The target is a PASTA domain-containing protein from Candidatus Pelagibacter sp.

Target sequence: MSVYEGMAMWASITTPNTRFEPKYTINLVVDDETASQLKSEGYNVKDMEEGPTITIKRNVSGPNEMIRKAPALMDKNKNVLDCLVGNGSKVRVQAKPWKMNKNGQAFQGLELQAVQVIDLVQYSGGDGDEFDVLDNESEVDEL

Starting minibinder: SEEEIAFYMRRFGMSREEAEEFMRYINMLKRLPPDSPEYKRLMRRVARQFGDDRDVAEYIFEALA

Modelled complex:
Amino acid sequence: MSVYEGMAMWASITTPNTRFEPKYTINLVVDDETASQLKSEGYNVKDMEEGPTITIKRNVSGPNEMIRKAPALMDKNKNVLDCLVGNGSKVRVQAKPWKMNKNGQAFQGLELQAVQVIDLVQYSGGDGDEFDVLDNESEVDEL
Amino acid sequence: SEEEIAFYMRRFGMSREEAEEFMRYINMLKRLPPDSPEYKRLMRRVARQFGDDRDVAEYIFEALA
């Protein structure tokens, strides 16, 4: 298990993206040190406008019709969350490294296991459902 | 080849741009001799760029077996 900290982009954690084959995914923007380490280990770090980014995912369906359960989503106190993780949220991502070697070609990746939200950015979808955000009651978090 | 792109997008959740690139690489690999330096170099690139998804990695082996 590996844990990476960064800024979440385009996260689908508790519900998969269903436009095509369903998958749980997060783009994690990391600092340069983390990016260099990931590149040296052979992972695909992309240069995005927001910074160096690694995509970590879990496919809902496997080749053998296996159905994978959603990654865990929790807050800083490890309480279960069931919410959208907005772009720009500060998170820690737990991933399981996997390796495969077939016909002399090595493959490797990170499987998304859990996301811990440190500083949540809510989606600004305009529904106004969180007027309580204006009450500013969240002094306990170390945001 | 539009059908191939739609399949990659649907099966692996690739963006259209990713699916187009993946399709190009797979089709190039199918035309290259497997023992050639060009095949080995392209295969390493594909494995790094797309093979970080286990299901994609398994598809690559099956498509080129």
């Amino acid at each position: 298990m590996s844990v990476y900290e960064g800024m979440a982009m385009w996260a689908s954690i508790t519900t998969p993206n269903t436009r095509f084959e369903p998958k749980y995914t997060i783009n994690l923007v990391v600092d340069d040190e983390t990016a260099s380490q990931l590149k040296s280990e052979g992972y695909n770090v992309k240069d995005m406008e927001e910074g160096p980014t690694i995509t970590i995912k879990r496919n809902v369906s496997g080749p053998n019709e296996m159905i994978r359960k959603a990654p865990a989503l929790m807050d800083k106190n490890k309480n279960v969350l069931d919410c959208l993780v907005g772009n720009g949220s500060k998170v820690r991502v737990q991933a399981k490294p996997w390796k495969m070697n077939k016909n002399g070609q090595a493959f490797q990746g990170l499987e998304l296991q859990a996301v811990q939200v440190i500083d949540l950015v809510q989606y600004s979808g305009g529904d106004g459902d969180e007027f309580d955000v204006l009450d500013n009651e969240s002094e306990v978090d170390e945001l | 080849s539009e059908e191939e792109i739609a399949f990659y997008m649907r099966r692996f959740g690739m963006s259209r741009e990713e699916a187009e690139e993946f399709m190009r690489y797979i089709n190039m690999l199918k035309r290259l001799p497997p023992d050639s330096p060009e095949y080995k170099r392209l295969m390493r690139r594909v494995a790094r760029q797309f093979g970080d998804d286990r299901d994609v990695a398994e598809y690559i082996f099956e498509a080129l077996a």

All structures and effects on binding described here are computed predictions, and none has been tested experimentally.

## Candidate 1: positions 13, 53 and 54

With G13W+D53I+R54A, the modelled interface deteriorates sharply, and the binder can no longer be placed reliably. In the template, the best design so far, loop residue D53 forms salt bridges with target K23 and K57 and a hydrogen bond to target N59, which isoleucine cannot reproduce. That loss is a plausible cause, though R54A also shortens a side chain lying against target W98, and G13W adds bulk at a loop position with no consistent contact.

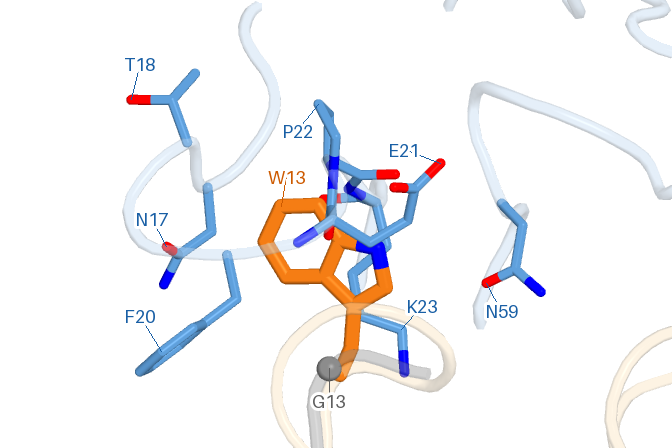
G13W near target F20, E21 and K23, overlaid on the template's pose, with the old side chain gray, the new one orange and target residues blue. In every panel, a dashed line is a polar contact in that particular model; the discussion ignores those that don't recur across predictions.

## Candidate 2: positions 47 and 61

A47L+F61Y also makes the modelled interface deteriorate sharply, leaving the pose uncertain. A47, in helix 3, fits against target Q105 and F107, while F61, in helix 4, rests on target K102. Leucine may overfill the alanine's space, but the tyrosine's added hydroxyl could also contribute.

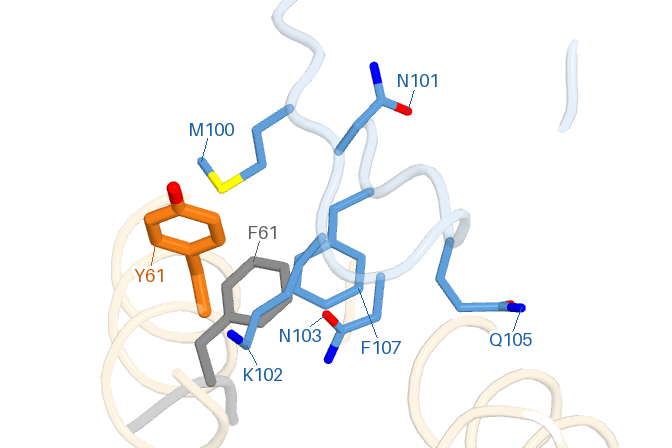
F61Y beside target M100, K102 and F107.

## Candidate 3: positions 54 and 55

After R54K+D55E, the modelled interface is essentially unchanged. In helix 4, lysine keeps the arginine's contact with target W98 and also reaches target M100. Glutamate still touches target N59 but loses the aspartate's hydrogen bond. Both charges are preserved, and the template stays.

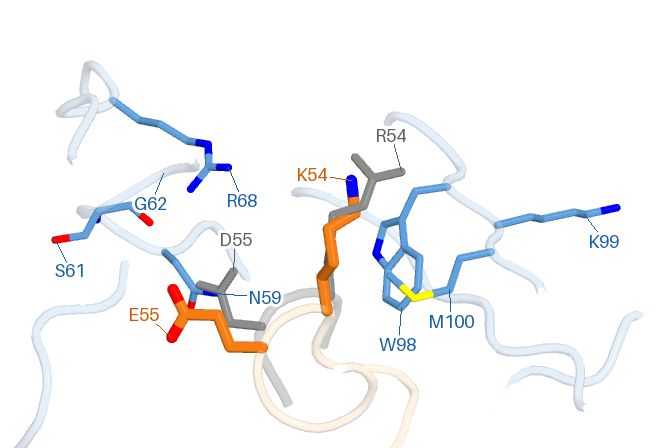
R54K+D55E with target N59, W98 and M100.

## Candidate 4: positions 43, 52 and 61

The modelled interface deteriorates with M43A+D52Y+F61W, and no dependable pose emerges. Alanine removes most of a side chain lying against target Q105. Tyrosine enlarges a loop residue that only grazed target N44, W98, Q108 and G109, and tryptophan enlarges the ring at target K102. Either lost packing or crowding could be responsible.

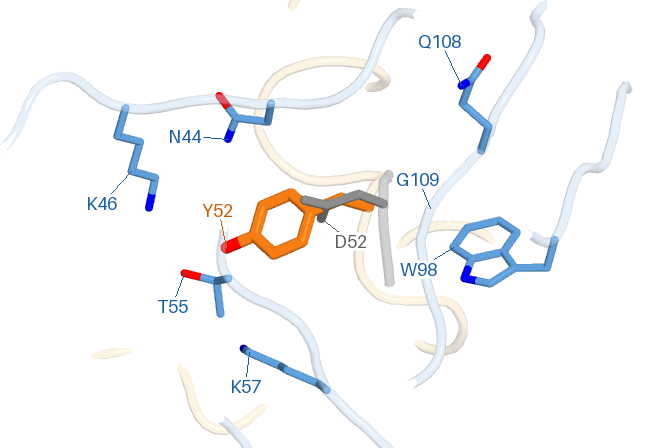
D52Y among target N44, W98 and Q108.

## Candidate 5: positions 43, 48 and 54

M43L+R48Q+R54P leaves the modelled interface about level, so the template remains. Leucine keeps the contact with target Q105, and proline keeps the one with target W98, suggesting that position 54 needs no positive charge. In helix 3, Q48 only skims target G42 and N44, where arginine leaned on G42. Binder M9 loses touch with target F20.

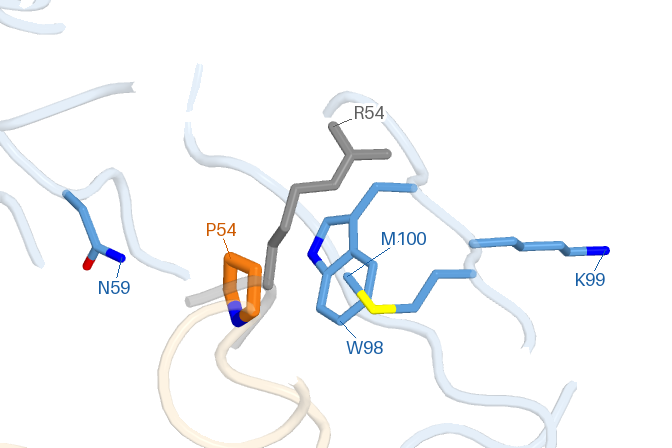
R54P near target N59, W98 and M100.

## Candidate 6: positions 10 and 12

Under R10L+F12I, the modelled interface deteriorates and the binder's placement becomes doubtful. These helix 1 residues use their backbones to hydrogen-bond to target E21 and K23, respectively. New side chains need not break such bonds, so the contacts do not explain the result.

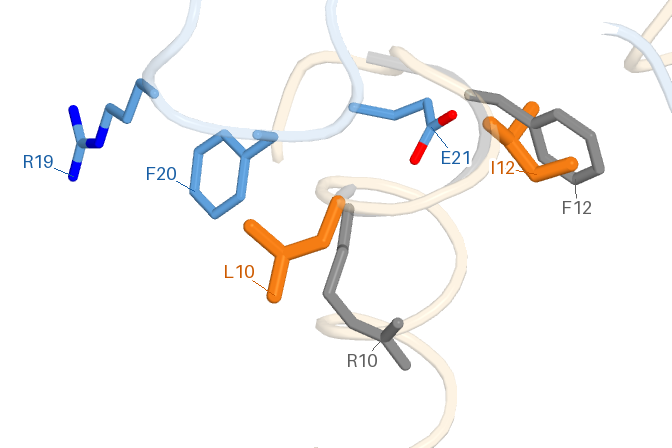
R10L+F12I overlaid on the template's pose, near target R19, F20 and E21.

## Candidate 7: positions 12, 47 and 58

F12L+A47F+E58L causes the modelled interface to deteriorate, again without a trustworthy pose. Phenylalanine puts a large ring where alanine met target Q105 and F107, so crowding is a reasonable suspicion. However, helix 4 also loses the glutamate lying against target M100, and position 12 changes too.

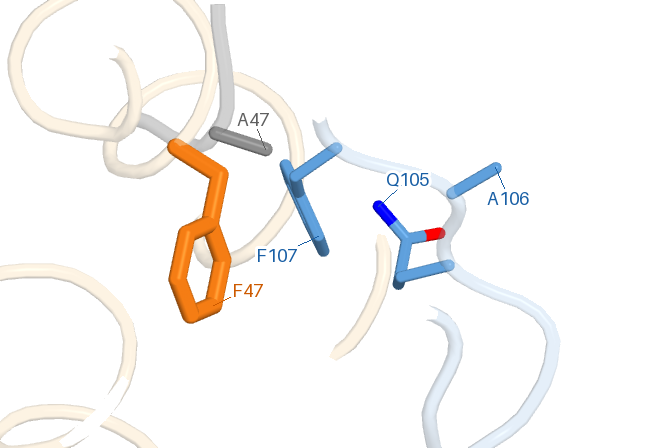
A47F facing target Q105, A106 and F107.

## Candidate 8: positions 18 and 57

With E18F+A57Q, the modelled interface deteriorates severely, and the pose is unresolved. Phenylalanine cannot replace the salt bridge from E18, in helix 2, to target K46. Glutamine may also be too long for helix 4's position 57, where alanine nestled against target M100 and F107.

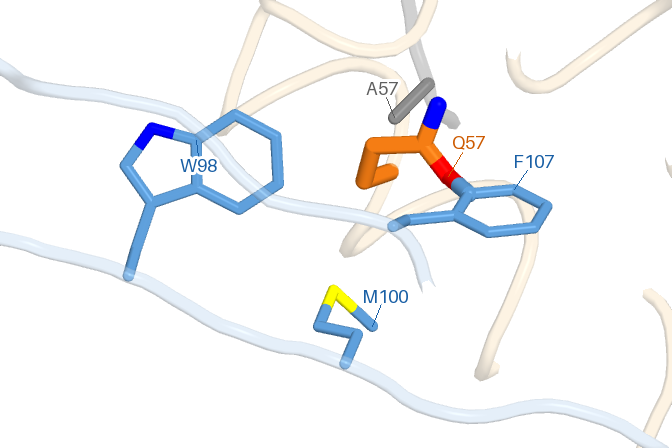
A57Q among target W98, M100 and F107.

## Candidate 9: positions 12 and 51

The modelled interface deteriorates after F12M+G51A, with no settled placement. F12 contributed a backbone hydrogen bond to target K23, while loop residue G51 lightly brushed target W98, F107 and Q108. Glycine permits tight approaches and backbone angles unfavorable for alanine, which may matter here, though the mutations are not tested separately.

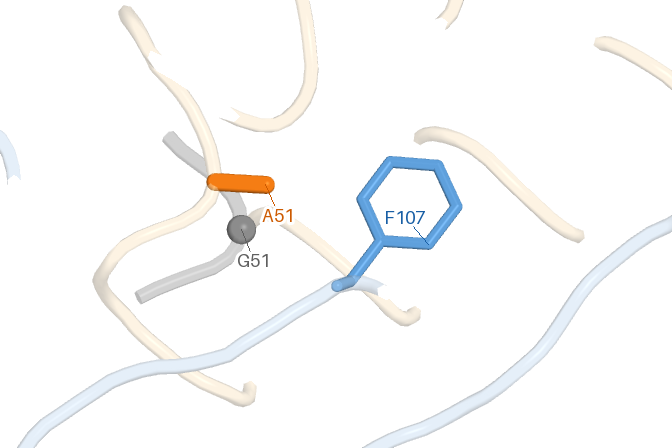
G51A next to target F107.

## Candidate 10: positions 44 and 61

For R44Y+F61H, the modelled interface holds steady and the template is retained. In helix 3, tyrosine is as marginal to target Q105 as arginine was. Histidine preserves the contact with target K102, suggesting that a compact polar ring can substitute for phenylalanine. Binder D55 gains a salt bridge with target K23.

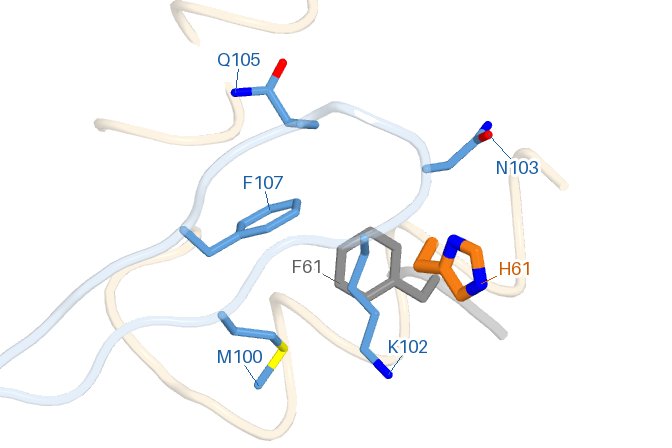
F61H beside target M100, K102 and F107.

## Candidate 11: positions 18 and 47

E18S+A47M makes the modelled interface deteriorate, and the docking is unreliable. Serine gives up the salt bridge to target K46, while methionine needs more room against target Q105 and F107. Even a flexible side chain may be too large at position 47, although the lost charge clouds that inference.

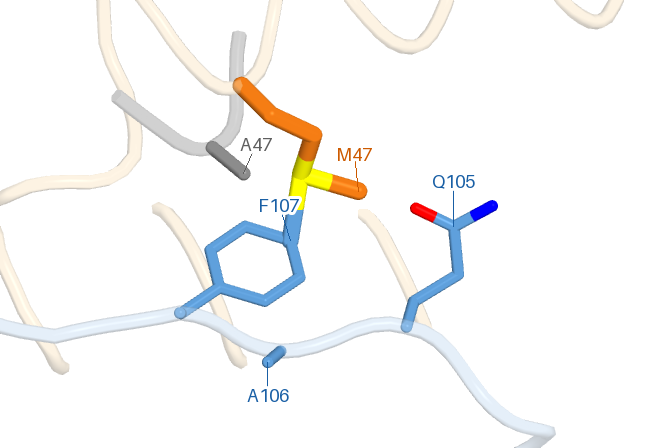
A47M facing target Q105, A106 and F107.

## Candidate 12: positions 58, 60 and 61

On introducing E58D+I60E+F61L, the modelled interface deteriorates sharply and lacks a credible pose. These helix 4 positions contacted target M100, F107 and K102, respectively. Replacing isoleucine with a carboxylate beside an aromatic ring looks costly, but shortening residue 58 and removing the ring at 61 may contribute as well.

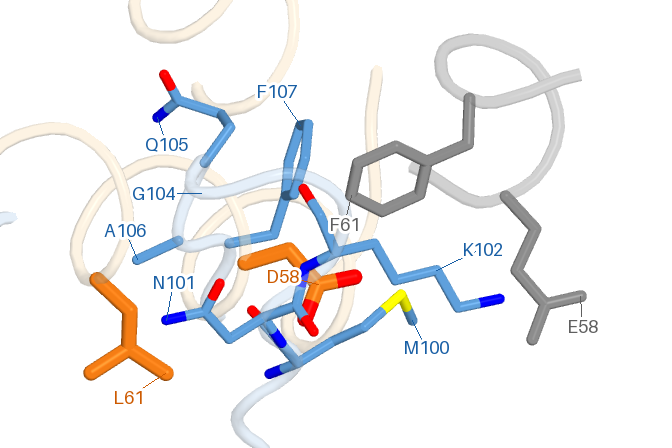
F61L+E58D overlaid on the template's pose, near target M100, K102 and F107.

## Candidate 13: positions 43, 47 and 54

M43R+A47F+R54K brings a steep deterioration of the modelled interface, with the binder's position uncertain. K54 was tolerated at target W98 in candidate 3, so suspicion falls on helix 3. There, arginine adds a charge beside target Q105, and phenylalanine again adds bulk against target Q105 and F107.

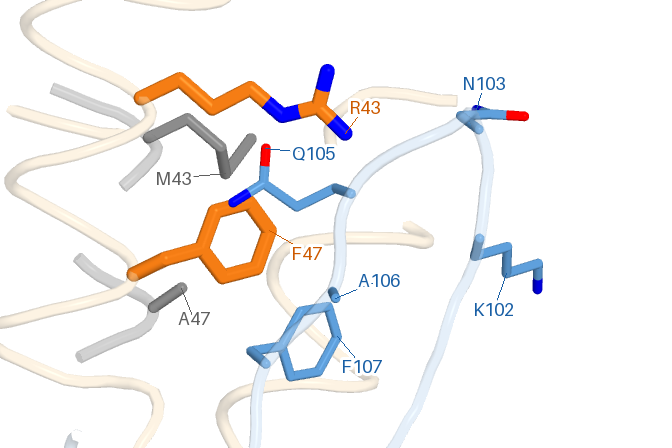
A47F+M43R near target K102, Q105 and F107.

## Candidate 14: positions 43 and 55

With M43L+D55H, the modelled interface improves, and this becomes the template. Leucine touches target F107 as well as Q105. Where aspartate hydrogen-bonded to target N59, histidine lies against target N59 and S61 and hydrogen-bonds to target E21 and the S61 backbone. A neutral ring that can donate hydrogen bonds plausibly suits this spot near a glutamate better than an acid does.

Elsewhere, binder R11 gains a salt bridge with target E21, Y39 a hydrogen bond to target N103, and R44 a contact with target Q105, while binder M9 and R48 lose their packing. M43L also appeared in the neutral candidate 5, which hints at histidine's importance without isolating it.

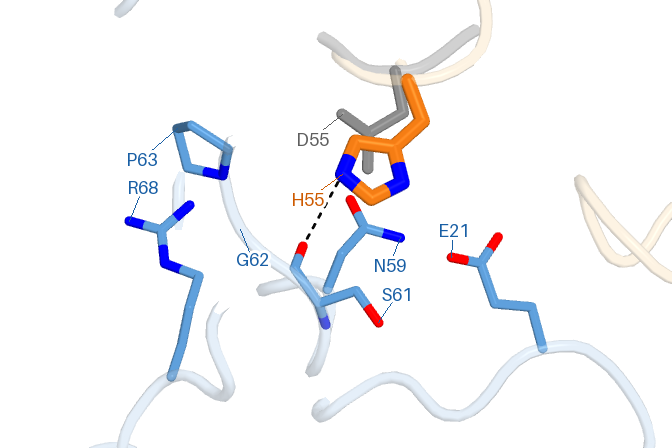
D55H with target E21, N59 and S61.

## Candidate 15: positions 12 and 61

The modelled interface deteriorates with F12Y+F61M, so neither is kept. Tyrosine retains the backbone hydrogen bond to target K23. Methionine touches target M100, K102 and F107 but misses N101, which phenylalanine also covered. Binder Y39, L43 and R44 lose their recent gains, although R48 and Q49 recover contacts with target G42 and N44. A flat ring at 61 may support the neighboring packing better than a flexible chain.

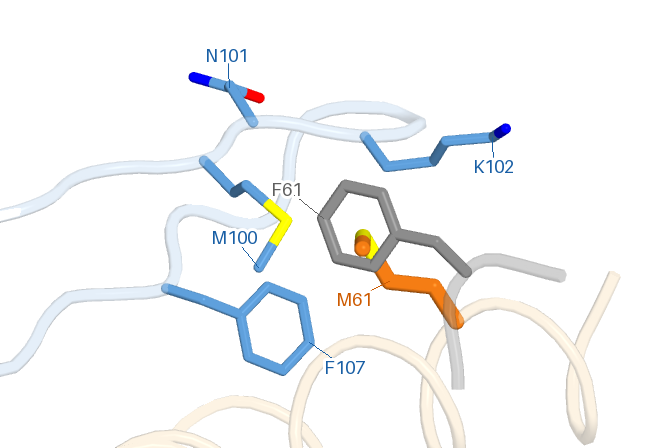
F61M beside target M100, N101, K102 and F107.

## Candidate 16: positions 34, 48 and 52

P34E+R48E+D52S improves the modelled interface and is carried forward. Loop position 34 remains peripheral to target N103, as does position 48 to target N44. Serine gives up the hydrogen bond that D52 now makes to target N44, and binder Y39 loses its bond to target N103. These contacts do not account for the gain.

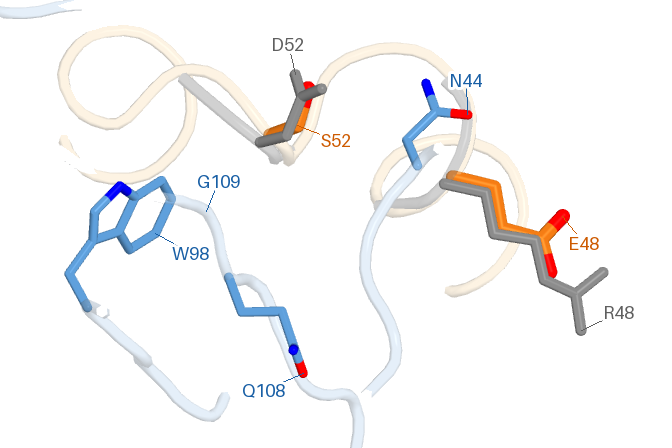
D52S+R48E near target N44, W98 and Q108.

## Candidate 17: positions 12, 48 and 52

Following F12Y+E48Q+S52D, the modelled interface improves, giving a new template. The restored aspartate rests against target N44 and hydrogen-bonds to it, which may help. Q48 stays marginal, and Y12 grazes target E21, where F12 no longer had a stable contact. Binder R11 gains packing and a backbone hydrogen bond with target E21. Binder H55 loses its bond to the target S61 backbone, and L64 trades a backbone bond to target K102 for packing. Since F12Y appears here too, F61M looks the likelier liability in candidate 15.

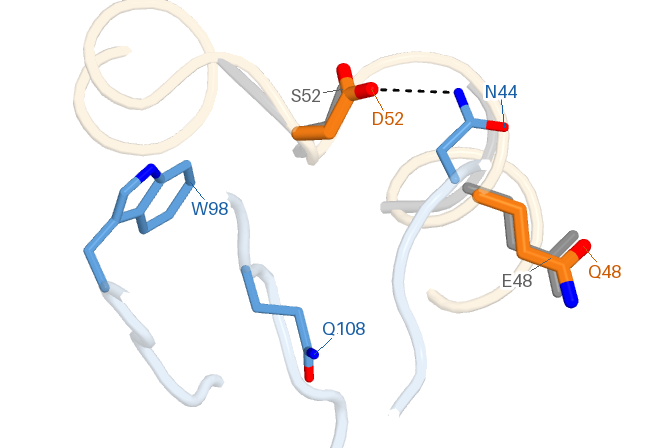
S52D+E48Q near target N44, W98 and Q108.

## Candidate 18: positions 11 and 57

With R11K+A57S, the modelled interface improves, and both mutations are kept. In helix 1, lysine retains the packing and backbone hydrogen bond with target E21 but loses the salt bridge. Serine, like alanine, is small enough to sit against target W98 and F107. The contacts offer no clear reason for the improvement.

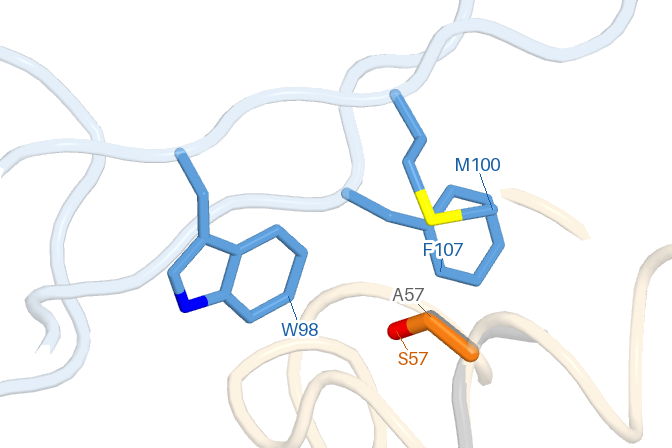
A57S among target W98, M100 and F107.

## What the predictions favor

Candidate 18 is the best design overall. Its modelled interface is confidently placed and greatly improved over the start, with the net mutations R11K+F12Y+P34E+M43L+R48Q+D55H+A57S.

Final sequence: SEEEIAFYMRKYGMSREEAEEFMRYINMLKRLPEDSPEYKRLLRRVAQQFGDDRHVSEYIFEALA

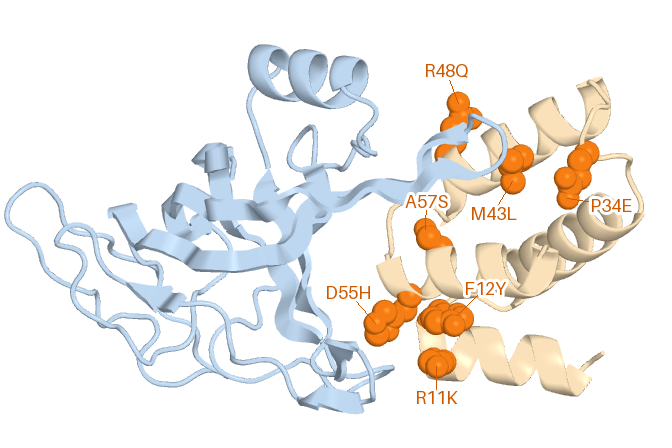
The final complex, with the target pale blue, the binder pale orange and side chains that differ from the start as orange spheres.

The predictions favor close packing of helices 3 and 4 against the target strands carrying W98, M100, K102, Q105 and F107. On the binder, that means leucine at 43, isoleucine at 60, a compact ring at 61, and small residues at 47 and 57, with E58 and L64 alongside. Position 54 is more forgiving, meeting target W98 as arginine, lysine or proline.

Polar contacts complete the modelled site. Binder H55 and the backbone of K11 hydrogen-bond to target E21. In the loop, G51 makes a backbone bond with target Q108, D52 hydrogen-bonds to target N44, although serine is tolerated there, and D53 pairs with target K57.

The predictions argue against bulk at binder positions 47 and 57, a charge at 43 or 60, a larger ring or nonaromatic chain at 61, and replacing G51, D53 or E18. Every candidate combines mutations, so these preferences are inferences from patterns rather than effects of isolated residues.